# Editing a nanobody against a Vibrionaceae thioredoxin family protein

The target is a thioredoxin family protein from Vibrionaceae, and the sequence shown may be a single domain of it. The modelled site is mostly helical and mixes hydrophobic side chains with polar and charged ones. The binder is a 112-residue nanobody, numbered sequentially rather than by an antibody scheme.

Target: MIRFLFLPLLLVSSMAAARPDNIYDPSRDAFSDYQNARISASSKHQNIFVIAGGNWCSYCYKFERNLKESALDLVIENNFILMKANFGDGNDNERFFSLFPEITIYPHIMIISPEGKLLESTVPSTESEFRGLLSKYAVTATSA

Starting nanobody: EVQLVESGGGLVQAGGSLRLSCVASGITLSDDLLAWYRQPPGNERDWVATILDDLTAYADSVKGRFTVSRDNAKNTLYLQMNSLEPEDTATYYCWDKDAKIWGQGTLVTVSS

Co-folded model of the target and the binder:
């Protein structure tokens, strides 16, 4: 007489939160990306918008979520050459970051002219102040 | 009684033009982040264009054919649609991100 013991299956909890997708690529060389961004910026007559951060950076995820929810990510992509510069996770991109003043707080924003001039270096601020930053440094594609 | 009311939709042949309007009441549009979205029949709502101050942004599928603009004196958002294609057939909605309000939509049908 075979006795089947049904042990209650304890479902391991719904603690499996959805893993956020990576928002930075540690395998990328930011110096090389910057050289390509300079070419695109010159061709399109647009400034370069750099967002420095990493996948370890919870405020970087919050910043990107806020940009998406406000549709400002789309405004940036259309009006600037967008470049994300990885720091950490085995790639500090020292060659790229040494071109500019030291960054110690992430996420960090730099706006750079096609000629390589640093126009702005700042941390994210209120949405109103951030909209003002975009309006100040955006250049139309046909602008001389 | 805050509302956005779209108008200017209709039937147009491929290659034609339409201008959509979105008139606001109960709010002022002048400083708001404003957008046009569209919902093709049986599909999800897609982003079309955004305007913030003098800055504009467009989906790749409409870039060069559509122009978003604003007339603050008339409290009105516009979408000029040129070189229309059958794939542009959709209900078009205006959106005010800051007021968190959608219009009711205007249907655009582009026939081949």
């Amino acid at each position: 007489m075979i006795r089947f013991l049904f042990l209650p299956l304890l479902l391991v909890s719904s603690m499996a939160a959805a893993r956020p997708d990576n928002i930075y690529d540690p395998s990328r060389d930011a110096f090389s990306d910057y050289q390509n961004a300079r070419i695109s910026a010159s061709s399109k007559h647009q400034n370069i918008f750099v967002i420095a951060g990493g996948n370890w950076c919870s405020y970087c995820y919050k910043f990107e979520r806020n940009l998406k929810e406000s549709a400002l990510d789309l405004v940036i992509e259309n009006n600037f050459i967008l470049m994300k510069a990885n720091f950490g996770d085995g790639n500090d991109n020292e060659r790229f970051f040494s071109l500019f003043p030291e960054i110690t707080i992430y996420p960090h924003i730099m706006i750079i002219s096609p000629e390589g001039k640093l126009l702005e270096s700042t941390v994210p601020s209120t949405e109103s102040e951030f909209r003002g930053l975009l309006s100040k440094y955006a250049v139309t594609a046909t602008s001389a | 009684e805050v509302q956005l009311v779209e108008s200017g939709g209709g039937l147009v042949q491929a290659g034609g033009s339409l201008r959509l309007s979105c008139v606001a009441s109960g709010i002022t549009l002048s400083d708001d982040l404003l957008a046009w979205y569209r919902q093709p029949p049986g599909n999800e709502r897609d982003w079309v264009a955004t305007i913030l101050d003098d800055l504009t942004a467009y989906a790749d599928s409409v870039k060069g054919r559509f122009t978003v603009s604003r007339d603050n004196a008339k409290n009105t958002l516009y979408l000029q649609m040129n070189s229309l294609e059958p794939e542009d057939t959709a209900t078009y909605y205006c959106w005010d991100k800051d007021a968190k309000i959608w219009g009711q939509g205007t249907l655009v049908t582009v026939s081949s």

However plausible they look, all structures and binding effects here are computed, not measured. Every edit is to the binder, and each design is compared with the parent sequence, meaning the best one so far.

## L52M

Q: What happens when Leu52 in CDR2 becomes methionine?

A: Computed binding goes up sharply, and L52M enters the parent sequence. Leu52 rests against the target's Arg131, while Met52 keeps that contact and also reaches the target's Leu134. The longer, flexible side chain probably covers more hydrophobic surface.

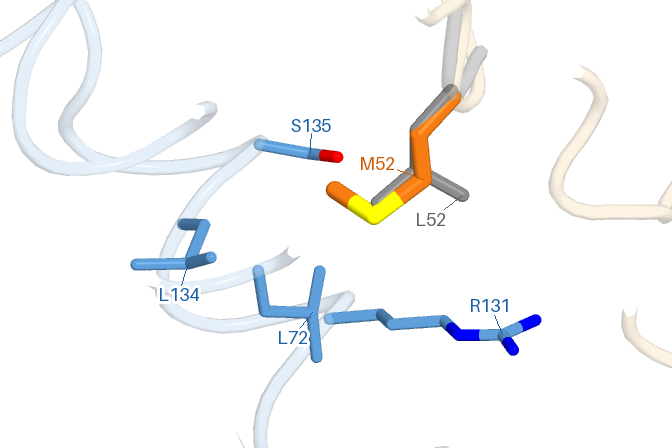
L52M near the target's Leu72, Arg131, Leu134 and Ser135, with the old side chain gray, the new one orange and target residues blue. Dashes in these pictures mark polar contacts in a single prediction; the text follows the consensus of the predictions, so the two can differ.

## Y58A/D98L

Q: How does Y58A in CDR2 fare alongside D98L in CDR3?

A: The pair is strongly disfavored by the calculation and is dropped. In the parent sequence, Tyr58 makes a backbone hydrogen bond to the target's Asn78, and Asp98 forms a salt bridge with the target's Arg131. The edited nanobody has no reliable placement. Leucine cannot form that bridge and alanine removes a large ring, so either edit could be responsible.

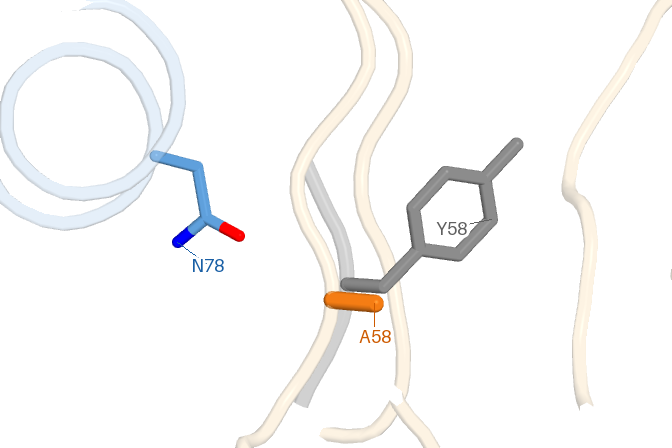
Y58A beside the target's Asn78.

## T50V/D53M

Q: What comes of two hydrophobic edits in CDR2, T50V/D53M?

A: This design outperforms the parent sequence in silico, and both edits are kept. Met53 trades aspartate's hydrogen bond to the target's Ser135 for packing against Ser135 and Arg131, while the binder's Asp54 takes over the bond. Thr50 lay against the target's Val75, whereas Val50 only grazes Ala71, Leu74 and Val75. The binder's Met52 also gains the target's Leu72 and Val75. The loop seems to fit better overall, though neither edit can be credited alone.

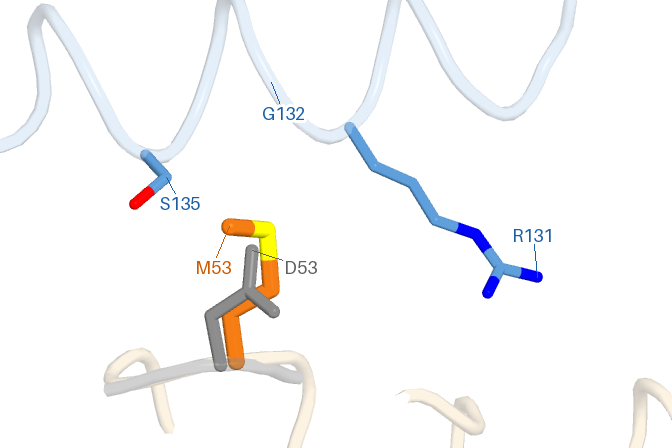
D53M with the target's Arg131, Gly132 and Ser135.

## L33V

Q: Does shortening Leu33 in CDR1 to valine matter?

A: Computed binding is essentially unchanged, so the parent sequence stays. Leu33 touches the target's Leu72 and Arg131, and Val33 keeps only Arg131. The binder's Leu55 also loses the target's Asn79. These lost contacts appear dispensable.

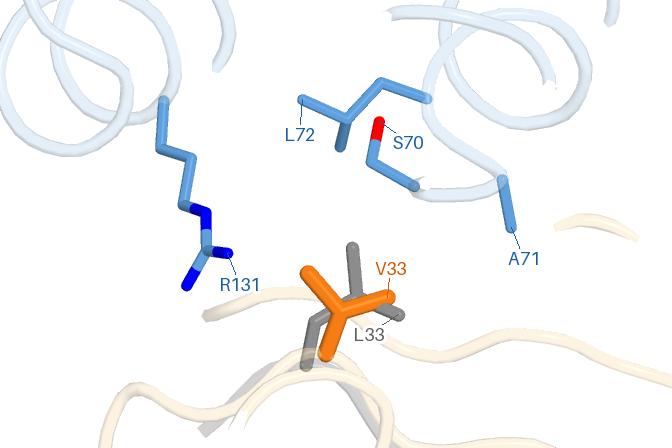
L33V with the target's Ser70, Ala71, Leu72 and Arg131.

## A57K

Q: What does lysine do in place of Ala57 in CDR2?

A: A57K underperforms badly in silico and is discarded. Ala57 sits against the target's Leu74 and Asn78, but with lysine the model finds no dependable binding arrangement. A long, charged side chain probably cannot fit where a methyl group does.

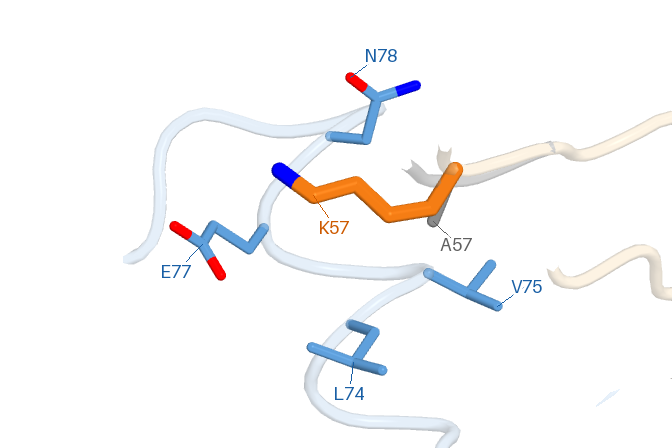
A57K with the target's Leu74, Val75, Glu77 and Asn78.

## M52N/M53D

Q: How do polar side chains fare at the two CDR2 methionines, in M52N/M53D?

A: Computed binding falls steeply, and both methionines stay. Asn52 retains the target's Arg131 but loses Leu72, Val75 and Leu134. Asp53 leaves Arg131 and only brushes Ser135. The salt bridge to Arg131 shifts from the binder's Asp98 to its Asp32, which apparently cannot make up for the lost hydrophobic packing.

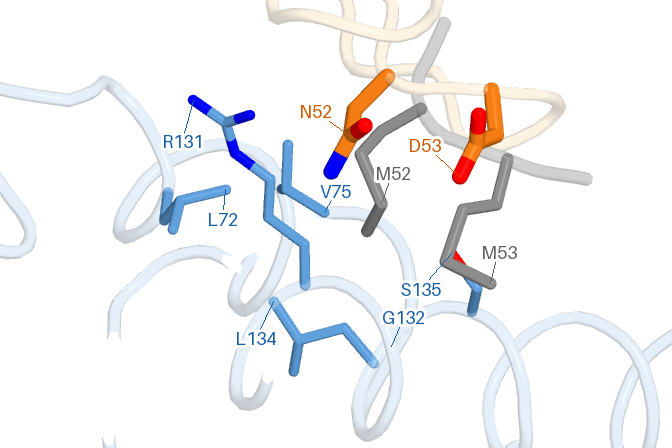
M52N/M53D with the target's Leu72, Val75, Arg131, Leu134 and Ser135.

## D32V/D98Y

Q: What follows from replacing aspartates in CDR1 and CDR3, with D32V/D98Y?

A: The calculation heavily disfavors this design, and it is set aside. Asp32 lightly touches the target's Arg131 and Asp98 pairs with it, but neither replacement holds a lasting contact. The binder's Met53 also loses Arg131, and Asp54 loses its bond to the target's Ser135. Removing negative charge near the arginine is a plausible cause, although the two edits cannot be separated.

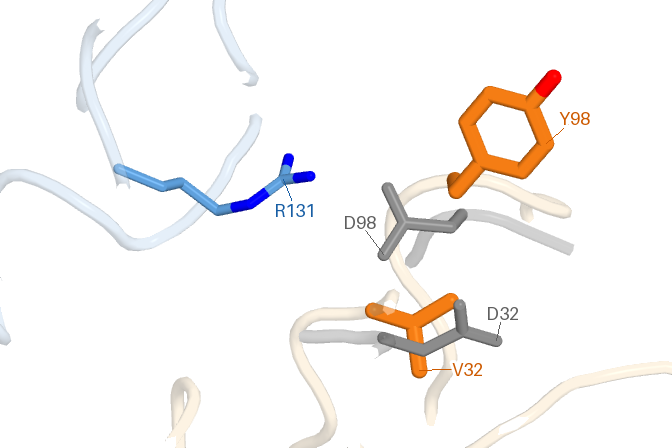
D32V/D98Y near the target's Arg131.

## D32Y

Q: What about editing only Asp32, to tyrosine?

A: D32Y sends computed binding far down and is not kept. Tyr32 makes no stable contact with the target. The binder's Leu33 and Met53 lose the target's Arg131, and Met52 loses Leu72. Despite its faint direct contact, Asp32 may support neighboring packing through its charge or its effect on loop shape.

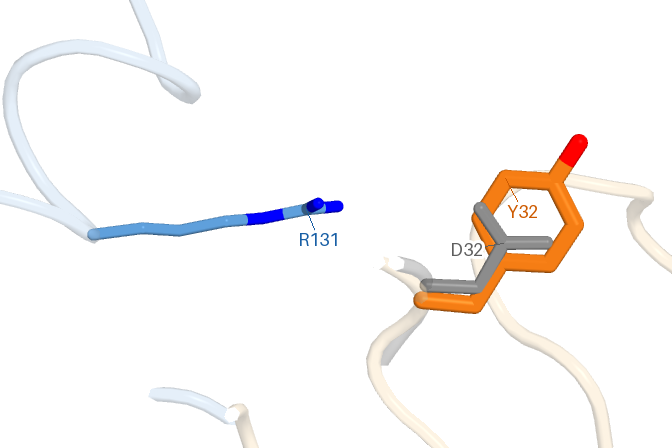
D32Y near the target's Arg131.

## Y58K/K97L

Q: How does Y58K in CDR2 combine with K97L in CDR3?

A: The combination underperforms in silico, leaving the parent sequence in place. Lys58 preserves the backbone bond to the target's Asn78. Leu97 still touches the target's Ser70, but sheds both lysine's salt bridge to Glu127 and its unfavorable closeness to the positive Arg131. The contacts do not settle which edit costs more.

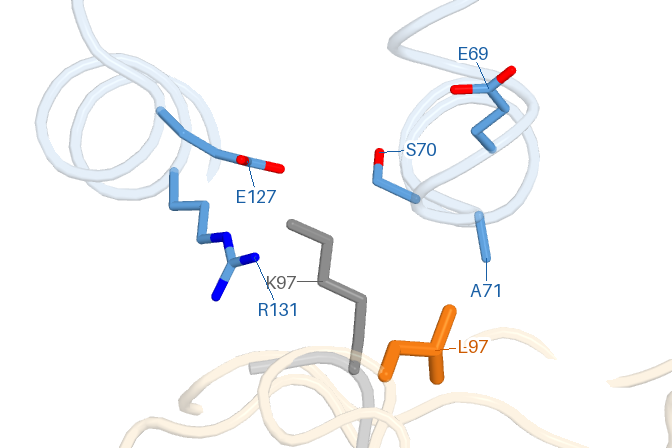
K97L with the target's Glu69, Ser70, Ala71, Glu127 and Arg131.

## Y58I

Q: What is the effect of isoleucine at position 58?

A: The calculation shows no real preference, so Tyr58 remains. Ile58 makes the same bond to the target's Asn78, as a backbone interaction allows. The aromatic ring seems unnecessary, although that does not mean any side chain will do.

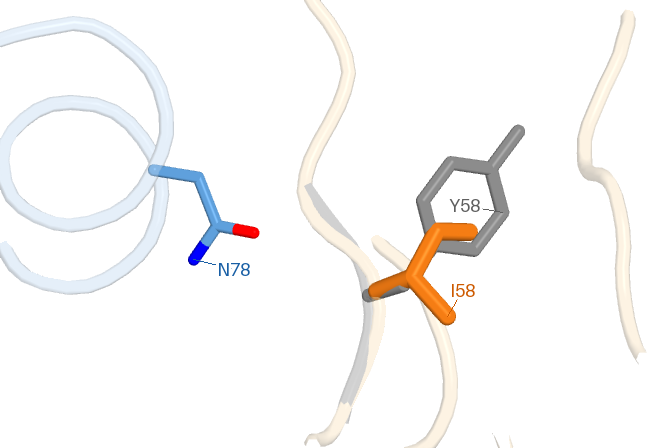
Y58I beside the target's Asn78.

## L33V/M52Y

Q: How does L33V fare together with an aromatic edit, M52Y?

A: This design falls far short of the parent sequence in silico and is dropped. Val33 keeps only the target's Leu72. Tyr52 touches Leu72 and Arg131 but misses Val75 and Leu134, while the binder's Met53 and Asp54 both lose the target's Ser135. Since L33V alone is neutral, the rigid ring is the likelier cause.

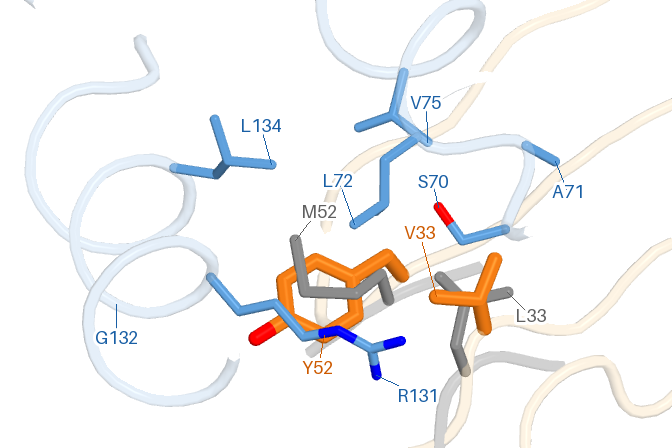
L33V/M52Y with the target's Leu72, Val75, Arg131 and Leu134.

## V50T/A99S

Q: What if threonine returns at position 50, with A99S in CDR3?

A: Computed binding goes down, and neither edit is adopted. Position 99 has no persistent target contact with either side chain. Thr50 loses valine's light touch on the target's Leu74, the binder's Met52 loses Val75, and Ala57 shifts from Leu74 to Val75. A hydroxyl may suit this hydrophobic patch poorly, though an indirect effect of Ser99 is possible.

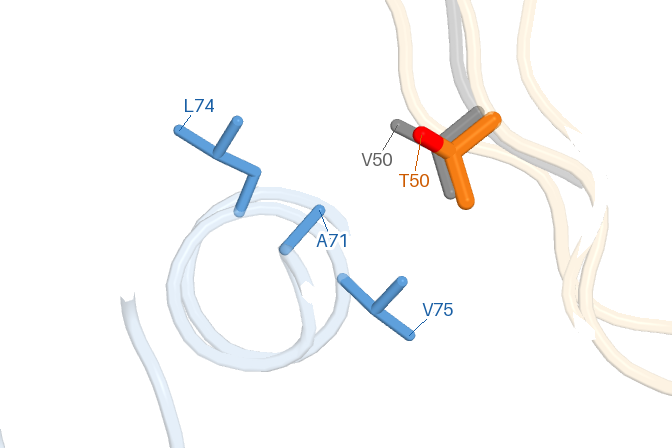
V50T with the target's Ala71, Leu74 and Val75.

## T56Q

Q: Does glutamine in place of Thr56 in CDR2 make a difference?

A: T56Q performs about level with the parent sequence in silico and is not carried forward. Both residues bond to the target's Asn79 through the backbone, which probably explains the tolerance.

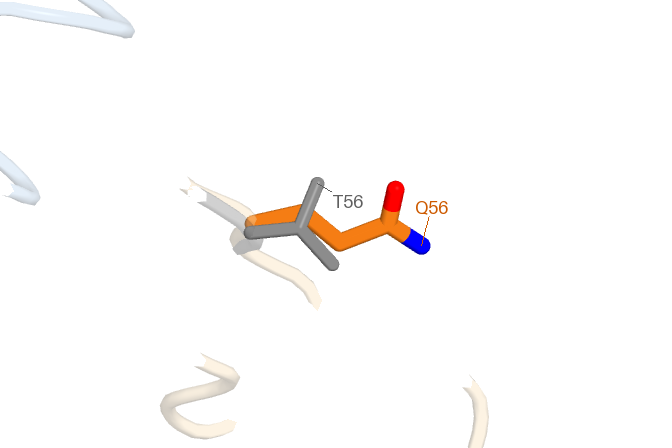
T56Q, with no target residue close enough to be drawn.

## L33I/V50S

Q: What results from pairing L33I with V50S?

A: Computed binding drops a long way, and the parent sequence stands. Ile33 keeps leucine's contacts with the target's Leu72 and Arg131. Ser50, like threonine, loses the target's Leu74, and again the binder's Met52 loses Val75 and Ala57 loses Leu74. The repeated pattern points toward a polar position 50 as the problem, without isolating it.

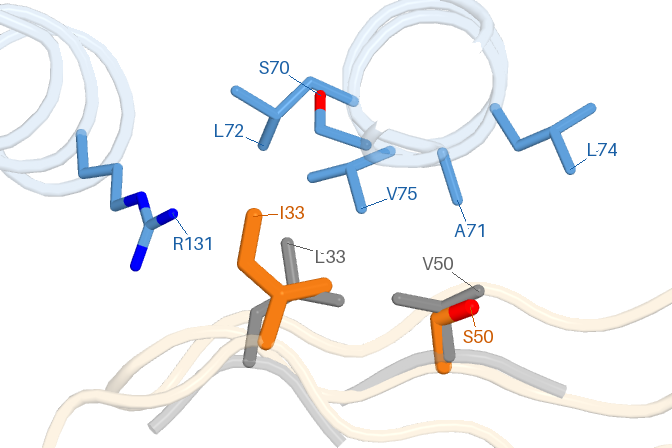
L33I/V50S with the target's Ala71, Leu72, Leu74, Val75 and Arg131.

## M52Q/T56S

Q: How does M52Q fare with T56S?

A: These edits are disfavored by a wide margin in the calculation and are discarded. Ser56 preserves the backbone bond to the target's Asn79. Gln52 keeps only Arg131, giving up Leu72, Val75 and Leu134, and the binder's Met53 loses Arg131. Glutamine is close to methionine in length, so its polarity is the likely problem.

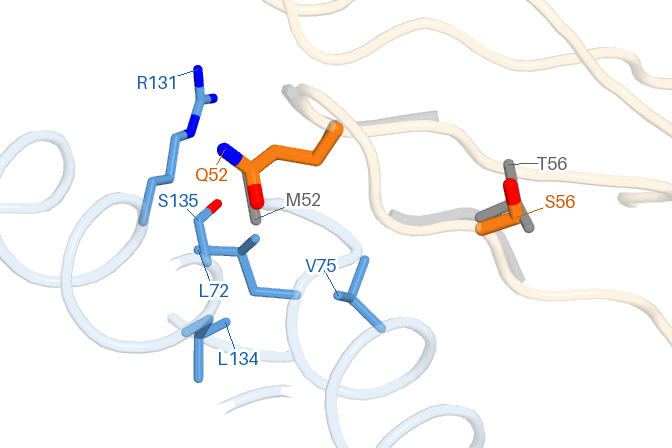
M52Q/T56S with the target's Leu72, Val75, Arg131, Leu134 and Ser135.

## L33V/K97V

Q: What happens with valine at both positions 33 and 97?

A: L33V/K97V is favored by the calculation, and both edits join the parent sequence. Val33 only skims the target's Ser70, Ala71, Leu72 and Arg131. Val97 keeps lysine's contact with Ser70 and adds Ala71, giving up the Glu127 salt bridge but also the repulsion from Arg131. Because L33V alone changes little, K97V probably drives the gain, perhaps helped by its partner. Leucine removed the same charge in Y58K/K97L without a gain, so valine's shape or the accompanying edit may matter.

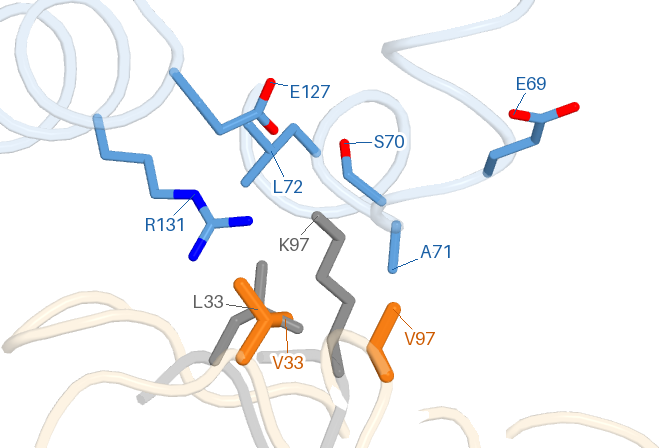
L33V/K97V with the target's Ser70, Ala71, Leu72, Glu127 and Arg131.

## The resulting nanobody

The best design carries L33V/T50V/L52M/D53M/K97V. Its predicted binding is far better than the starting nanobody's, and its interface is modelled with confidence.

Final sequence: EVQLVESGGGLVQAGGSLRLSCVASGITLSDDVLAWYRQPPGNERDWVAVIMMDLTAYADSVKGRFTVSRDNAKNTLYLQMNSLEPEDTATYYCWDVDAKIWGQGTLVTVSS

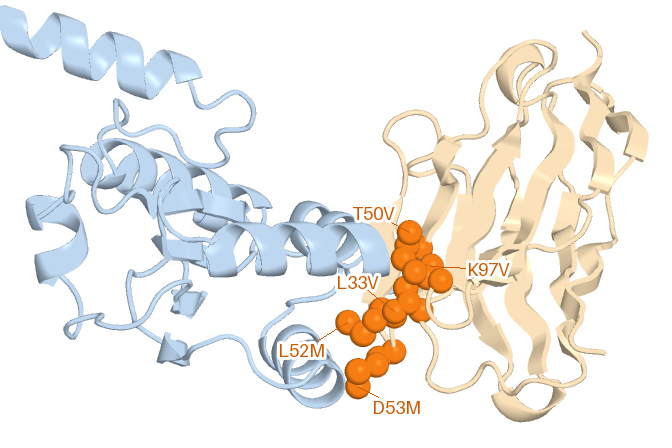
The final complex, with the target pale blue, the binder pale orange and side chains that differ from the start as orange spheres.

## What the target wants

The predictions favor an interface carried mainly by CDR2. The binder's position 52 does best with flexible, hydrophobic methionine, spanning the target's Leu72, Val75, Arg131 and Leu134. Nonpolar Val50 and Met53 flank it, and a small Ala57 fits against the target's Leu74 and Asn78. The binder's Trp47 and Leu55, never edited, add hydrophobic packing.

Around this core, the binder's Asp54 bonds to the target's Ser135. Positions 56 and 58 bond through the backbone and tolerate glutamine and isoleucine, respectively. Near the target's Arg131, the favored designs keep Asp32 and Asp98, and the best has a compact, uncharged valine at 97.

The calculations argue against lysine at 57 and tyrosine at 32. With less certainty, because the edits come in pairs, they also discourage polar or aromatic side chains at 52, hydroxyls at 50 and the loss of Asp98.